# Side-chain substitutions in an antibody Fv against a Spiruromorpha nuclear receptor

The starting design was an antibody Fv, modelled against a nuclear receptor domain-containing protein from Spiruromorpha, possibly just one domain of it. All structures and binding effects here are a model's predictions, and none was measured.

Target: MDNSISPNGTTSATTSPNDTTDFCVVCGDKAIGKHYGAVACNGCKGFFRRSKFYFSVWQNLQYTCRFSKQCNIDKDHRNACRYCRFQKCLADGMKPEG

Starting design: VH: QVKLVESGGGVVQPGRSLRLSCEASGFTDEDSITHWVRQAPGKGLEWVAVILDEEDEEYYADSVKGRFTISRDNSKNTVFMQMDSLRAEDTAVYYCHRLEEEHGKIEYYWGQGTLVTVSS VL: DIQMTQSPSTLSASVGDRVTITCRASQSIKTNVAWYQQKAGKAPKLLIYKASNLQSGVPSRFSGSGSETDFTLTISSLQPDDVATYYCQQSYYIHYTFGQGTKVEIK

Computed backbone of the complex, before any changes:
């Protein structure tokens, strides 16, 4: 899979180290801290934990994308595609072993 | 105190419908997976359906696919199973069965069951 | 689908006997087997998960073993409270399948 497409690489570079407000690296919602190795909101923390649990229980479970595997994952649309949300969690540094 | 209670069973004629409910108390809803498992009188256990989370990802046994629909209402902490086009072969005690993840450990829970009888 | 073939269908033994129930999967499922005990008129009770892990609150006379296709539930010393039907279940796929059951009786 081509992973050269960044969700918003240049925009994330404008978030300076002096900003004390943390935002979820996955969806941009307000973050609650660092979880599974990445700064994440409660929604994406929970989603990643549930996904990890499902995959640990069953060998045949997979998320699928009904589109082109490039769904927009932001605060308002993150629930539209489980596949893309999970892929973005991984791409943005969340790790299953936390 | 963690508890699952099934309801909605009864006696119906073939071709009719029933809606089963599985109400949970004492659970954290976010972490649970809910299955329906049935047992015909004097027979073994048969898996029927599962629903995973609030996005309603669902899977069904071939014997019920197209006739049964599992769904969830998290505001009521309740999982439903709509059973349409019932057949005599669907006569069984229906159990809801829930898996929960708590601190990396999987916990297994079963309700007491609700009886569905499909007969003329 | 994964078929789980359980044997024997019925088993009659004396109090204190070692009891062995076997379950064979139609394909490799690694260690993804659960064992349940069901007493008449009651819901199933989980005994063993992931082939060999004893569920909390289950007496230590119960044990499980096996991997891939061949699995065993053992009761080291049968007690009257163990009269029940026992089921194996594959947990490898989300669409579970159960063995046909083994009814255990006291002579």

Numbering runs sequentially along each chain, without an antibody numbering scheme.

The Fv sat against a target surface of aromatic residues and arginines. Heavy-chain Glu30 and Asp31 formed salt bridges with target Arg49, and heavy-chain Glu57 paired with target Arg82. Heavy-chain Ile33, Leu52, Glu101 and Ile106 together covered target Phe53, Tyr54, Val57 and Trp58. In light-chain CDR-L3, Ile94 and Tyr96 also lay against target Trp58, while Tyr92 and Tyr93 reached target Gln59 and Asn60, respectively.

Each variant was built on the running best, initially this design, and compared with it.

## Heavy-chain L99Y

L99Y was predicted to destabilize the complex. Leu99, in CDR-H3, had made no consistent target contact, and the variant could not be placed reliably. The larger ring may have crowded its loop, but the contacts offered no explanation.

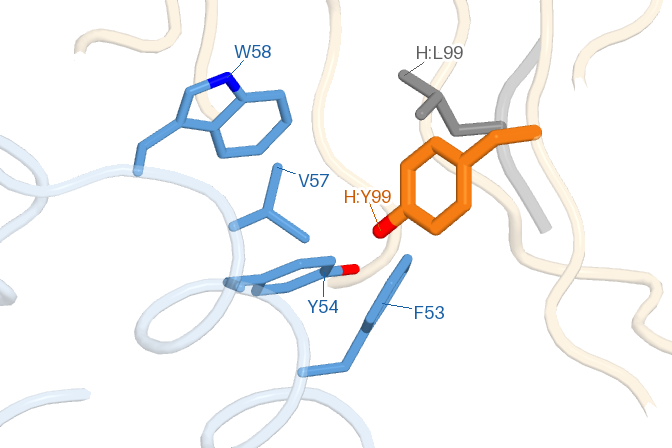
Heavy-chain L99Y laid onto the earlier pose near target Phe53, Tyr54, Val57 and Trp58, with the old side chain gray, the new one orange and target residues blue. Dashes in these pictures mark polar contacts in a single prediction; a bond that most other predictions lack is treated as absent in the text.

## Heavy-chain E55W with light-chain S91I/Y92T

This combination was inferior by the score. Heavy-chain Glu55 had grazed target Asn79, light-chain Ser91 had brushed target Val57 and Trp58, and light-chain Tyr92 had rested on target Gln59. The variant's binding position was uncertain, so added bulk and the lost tyrosine ring both remained possible causes.

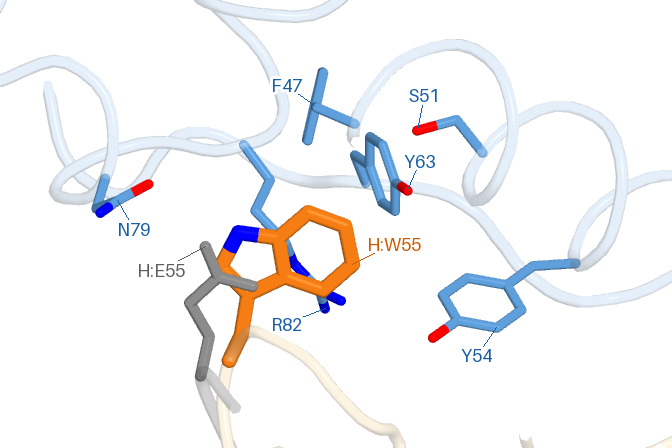
Heavy-chain E55W near target Tyr54, Asn79 and Arg82.

## Heavy-chain D31G/I33G/E100F

Predicted binding was reduced with D31G/I33G/E100F. The glycines removed Asp31's salt bridge with target Arg49 and Ile33's packing on the target aromatics; Glu100 had only skimmed target Phe53. No dependable pose emerged. Stripping and loosening CDR-H1 was a plausible but unproven cause.

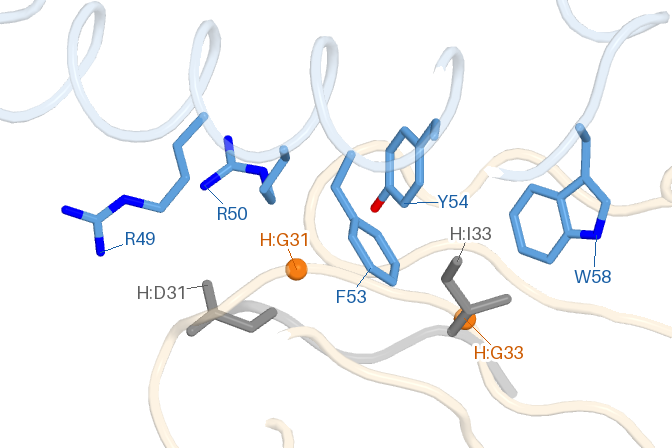
Heavy-chain D31G/I33G beside target Arg49, Phe53, Tyr54 and Trp58.

## Heavy-chain I33M/Y59L/E101W

I33M/Y59L/E101W brought a predicted loss. Ile33 and Glu101 had both leaned on target Phe53, whereas Tyr59 had no stable contact. Longer or bulkier replacements may have fitted poorly around that ring, though the model settled on no trustworthy arrangement.

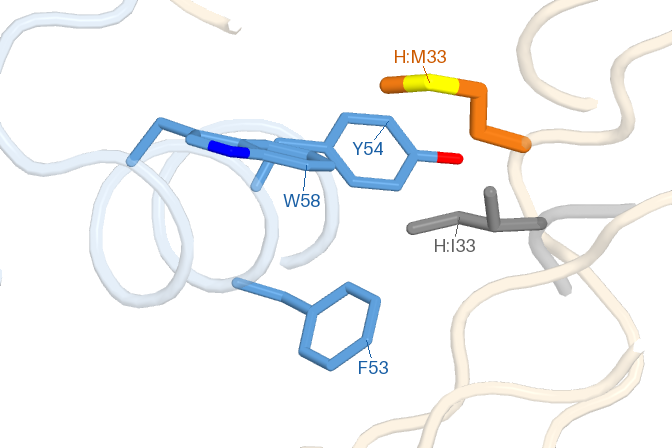
Heavy-chain I33M beside target Phe53, Tyr54 and Trp58.

## Heavy-chain L52D

L52D was predicted to destabilize the complex. Leu52, in CDR-H2, had packed against target Tyr54 and Trp58. The variant's pose was unresolved, but a short carboxylate is costly to strip of water and probably replaced that nonpolar surface poorly.

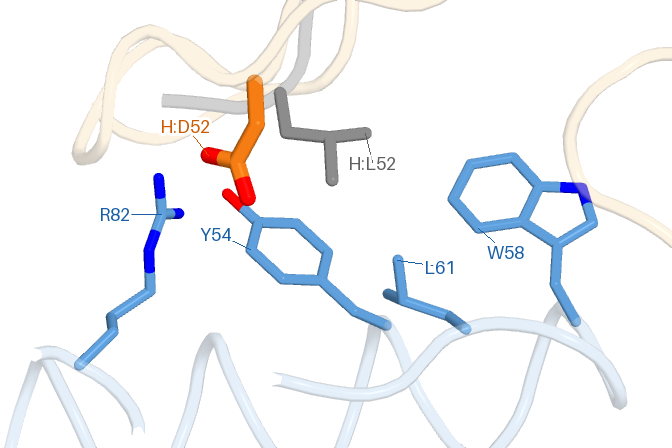
Heavy-chain L52D laid onto the earlier pose near target Tyr54 and Trp58.

## Heavy-chain D31E

With D31E, predicted binding was essentially unchanged. Glutamate kept the salt bridge to target Arg49 and added packing against target Arg49, Arg50 and Phe53. Light-chain Lys50 also gained a hydrogen bond to the backbone of target Ser56. These additions brought no clear benefit, and the starting design remained the running best.

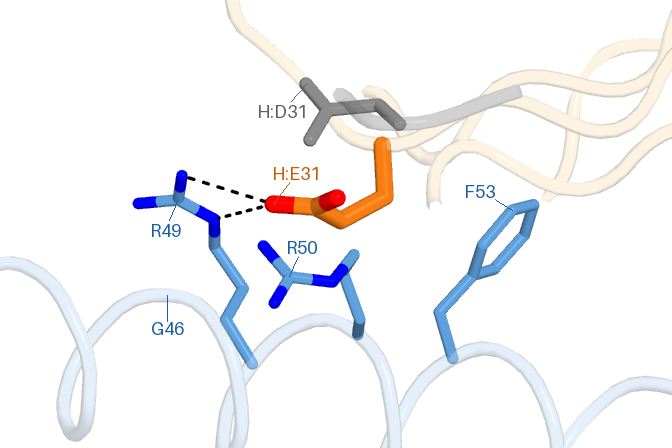
Heavy-chain D31E with target Arg49, Arg50 and Phe53.

## Heavy-chain D31V

D31V gave a predicted gain and became the running best. Valine gave up the salt bridge and nestled against target Arg49, Arg50 and Phe53. Arginine's hydrocarbon stem can support a nonpolar neighbor. Because glutamate had touched the same residues without benefit, valine's compact shape or easier burial may have mattered.

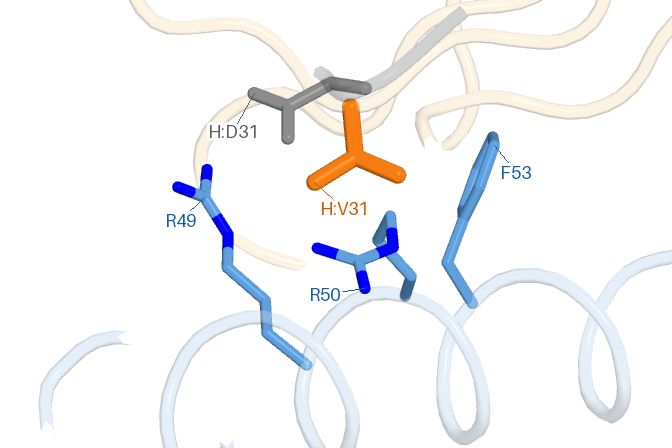
Heavy-chain D31V with target Arg49, Arg50 and Phe53.

## Heavy-chain L52K

L52K was inferior by the score. Lysine still lay against target Tyr54 and Trp58, but brought positive charge close to target Arg82. Heavy-chain Asp53 lost its packing on target Arg50, although heavy-chain Glu55 gained a salt bridge to Arg82 and light-chain Asn32 reached target Gln59. With both charges faring poorly, position 52 appeared to prefer a neutral hydrophobe.

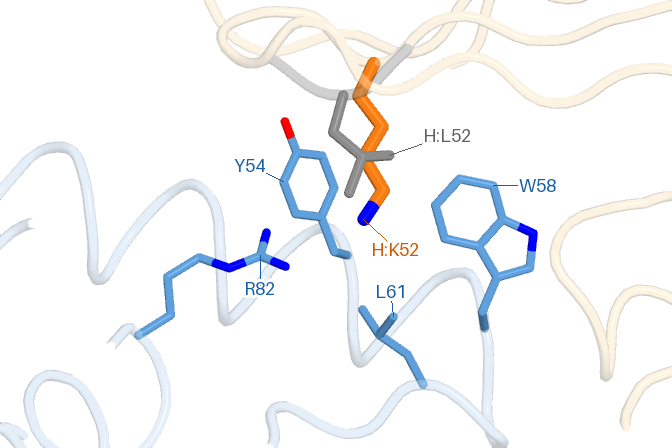
Heavy-chain L52K with target Tyr54, Trp58 and Arg82.

## Heavy-chain S32R/I106L with light-chain Y93R

These substitutions reduced predicted binding. Heavy-chain Arg32 lost serine's faint contact with target Phe53. Heavy-chain Leu106 kept Phe53 but no longer covered target Ser56 and Val57. In the running best, light-chain Tyr93 had made a backbone hydrogen bond to target Trp58 and packed on target Asn60; arginine merely grazed Trp58. Any of these losses could have contributed.

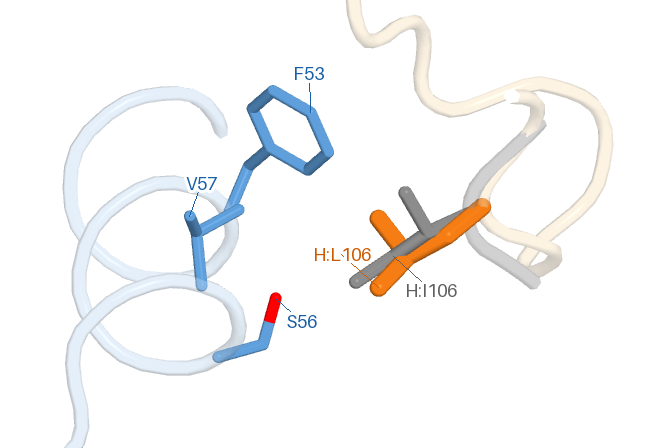
Heavy-chain I106L with target Phe53, Ser56 and Val57.

## Heavy-chain E57M

E57M was predicted to stabilize the complex and joined D31V in the running best. Methionine exchanged the salt bridge with target Arg82 for packing on that arginine and target Tyr63. Nearby, heavy-chain Glu54 gained packing on target Phe47 and Tyr54, plus a backbone hydrogen bond to the latter. The flexible nonpolar side chain may have helped CDR-H2 settle more closely.

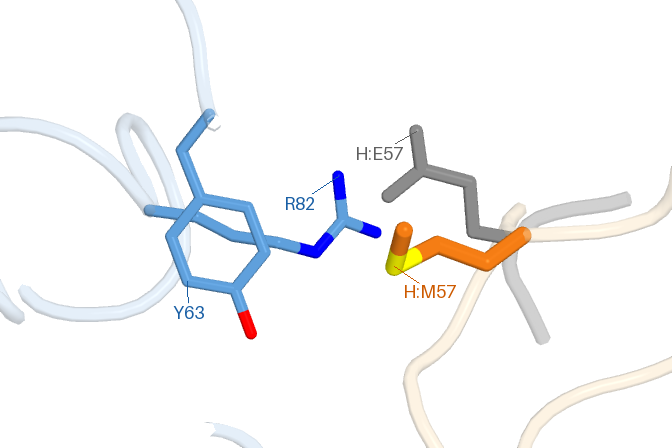
Heavy-chain E57M with target Tyr63 and Arg82.

## Heavy-chain D53N/L99I with light-chain Y96E

A large predicted loss followed this combination. Heavy-chain Asn53 lacked aspartate's backbone hydrogen bond to target Tyr54, and light-chain Glu96 hardly reached target Trp58, where tyrosine had packed. Heavy-chain Ile99 preserved the contact Leu99 had by then made with target Val57.

Heavy-chain Glu54 lost its Phe47 packing, Arg50 salt bridge and Tyr54 backbone hydrogen bond with the target. Neighboring Glu55 took over the salt bridge and packed on target Tyr54 and Arg82, apparently without compensating. No single substitution could be blamed.

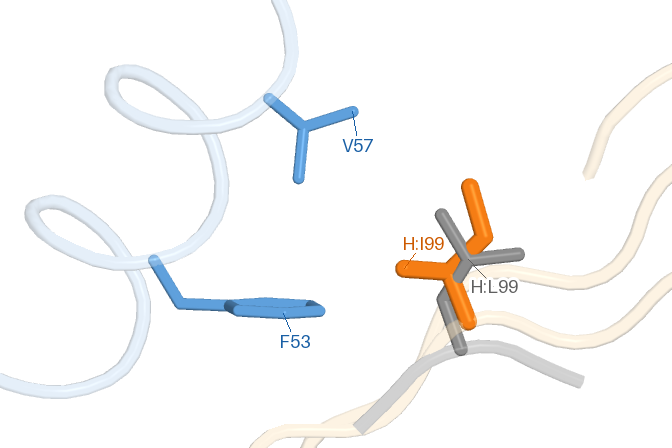
Heavy-chain L99I with target Phe53 and Val57.

## Heavy-chain L52D/M57I/E101D

Predicted binding fell with L52D/M57I/E101D. Asp52 hydrogen-bonded to target Tyr54 but left target Trp58, and Ile57 moved from target Tyr63 and Arg82 toward Tyr54 and Trp58. Asp101 kept target Phe53 and added a salt bridge and backbone hydrogen bond to target Arg49, while heavy-chain Asp56 paired with Arg82.

However, heavy-chain Asp53 lost its bond to target Tyr54, and heavy-chain Glu54 released target Phe47 and Arg50. Disturbing CDR-H2 probably outweighed the new polar contacts.

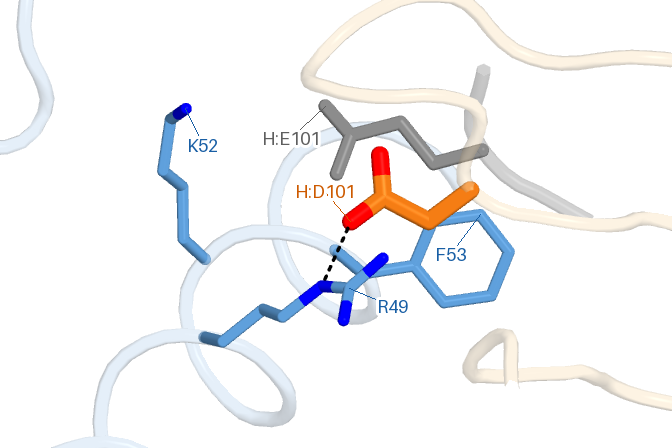
Heavy-chain E101D with target Arg49 and Phe53.

## Light-chain Y92F

Y92F left predicted binding about the same and was not retained. Phenylalanine kept the packing on target Asn60 but lost tyrosine's hydrogen bond to it, suggesting that the hydroxyl contributed little.

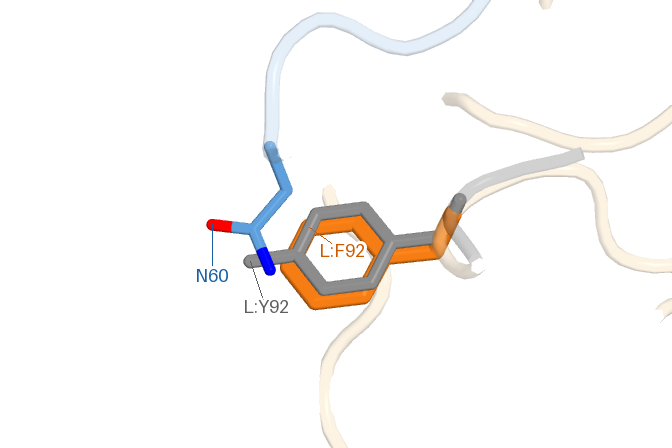
Light-chain Y92F with target Asn60.

## Heavy-chain V31D/I33A with light-chain Y93S

This variant was superior by the score and became the running best. Heavy-chain Asp31 restored the salt bridge to target Arg49 while keeping valine's packing partners. Heavy-chain Ala33 touched only target Trp58, where isoleucine had also covered Phe53, Tyr54 and Val57, and heavy-chain Leu99 lost its packing on Val57. Light-chain Ser93, like the tyrosine just before it, only brushed target Trp58 and Asn60.

Light-chain Lys30 gained a hydrogen bond to target Gln59, and light-chain Tyr92 added packing and a backbone-to-backbone hydrogen bond there. Smaller side chains may have let the Fv reseat, but the benefit could not be assigned to any one substitution.

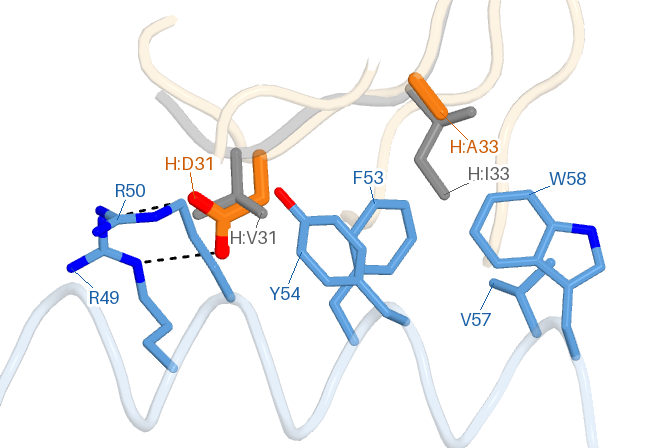
Heavy-chain V31D/I33A with target Arg49, Arg50, Phe53 and Trp58.

## Heavy-chain A33T/L99I with light-chain S91N

Predicted binding was sharply reduced by these substitutions. Heavy-chain Thr33 added packing on target Tyr54, while heavy-chain Ile99 and light-chain Asn91 stayed marginal, like their predecessors. Light-chain Lys30 and Tyr96 lost hydrogen bonds to target Gln59 and Trp58, respectively, suggesting a less favorable seating. L99I had now appeared in both large predicted losses, but never alone.

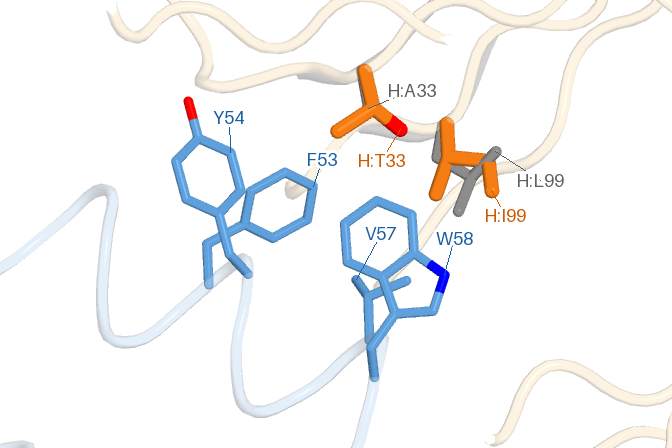
Heavy-chain A33T/L99I with target Phe53, Tyr54, Val57 and Trp58.

## The final design

The overall best carried heavy-chain I33A/E57M and light-chain Y93S, with heavy-chain position 31 back at aspartate. It was far superior to the start by the score, and its interface was predicted with confidence.

Final design: VH: QVKLVESGGGVVQPGRSLRLSCEASGFTDEDSATHWVRQAPGKGLEWVAVILDEEDMEYYADSVKGRFTISRDNSKNTVFMQMDSLRAEDTAVYYCHRLEEEHGKIEYYWGQGTLVTVSS VL: DIQMTQSPSTLSASVGDRVTITCRASQSIKTNVAWYQQKAGKAPKLLIYKASNLQSGVPSRFSGSGSETDFTLTISSLQPDDVATYYCQQSYSIHYTFGQGTKVEIK

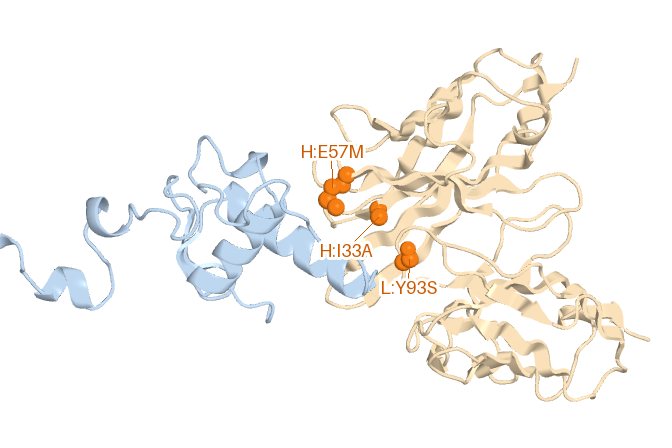
The final complex, with the target pale blue, the binder pale orange and side chains that differ from the start as orange spheres.

## What the target wants from a binder

The predictions favored nonpolar cover for target Phe53, Tyr54, Val57 and Trp58, supplied by heavy-chain Leu52 and Ile106 and light-chain Ile94 and Tyr96. Small residues at heavy-chain 33 and light-chain 93 were favored as part of a combination.

Around the target arginines, both packing and charge appeared useful. Heavy-chain position 31 suited valine or, in the final setting, aspartate against Arg49. Heavy-chain 57 favored methionine against Tyr63 and Arg82. Heavy-chain Asp53 and Glu54 held target Tyr54 through backbone hydrogen bonds, with Glu54 also pairing with Arg50. At target Gln59 and Asn60, light-chain Lys30 supplied a hydrogen bond, and either tyrosine or phenylalanine served at light-chain 92.

The predictions argued against charge at heavy-chain 52 and tyrosine at heavy-chain 99. Less directly, they disfavored isoleucine at 99, disturbing the CDR-H2 contacts, and removing the light-chain Tyr96 ring. Extra salt bridges alone did not reliably improve predicted binding.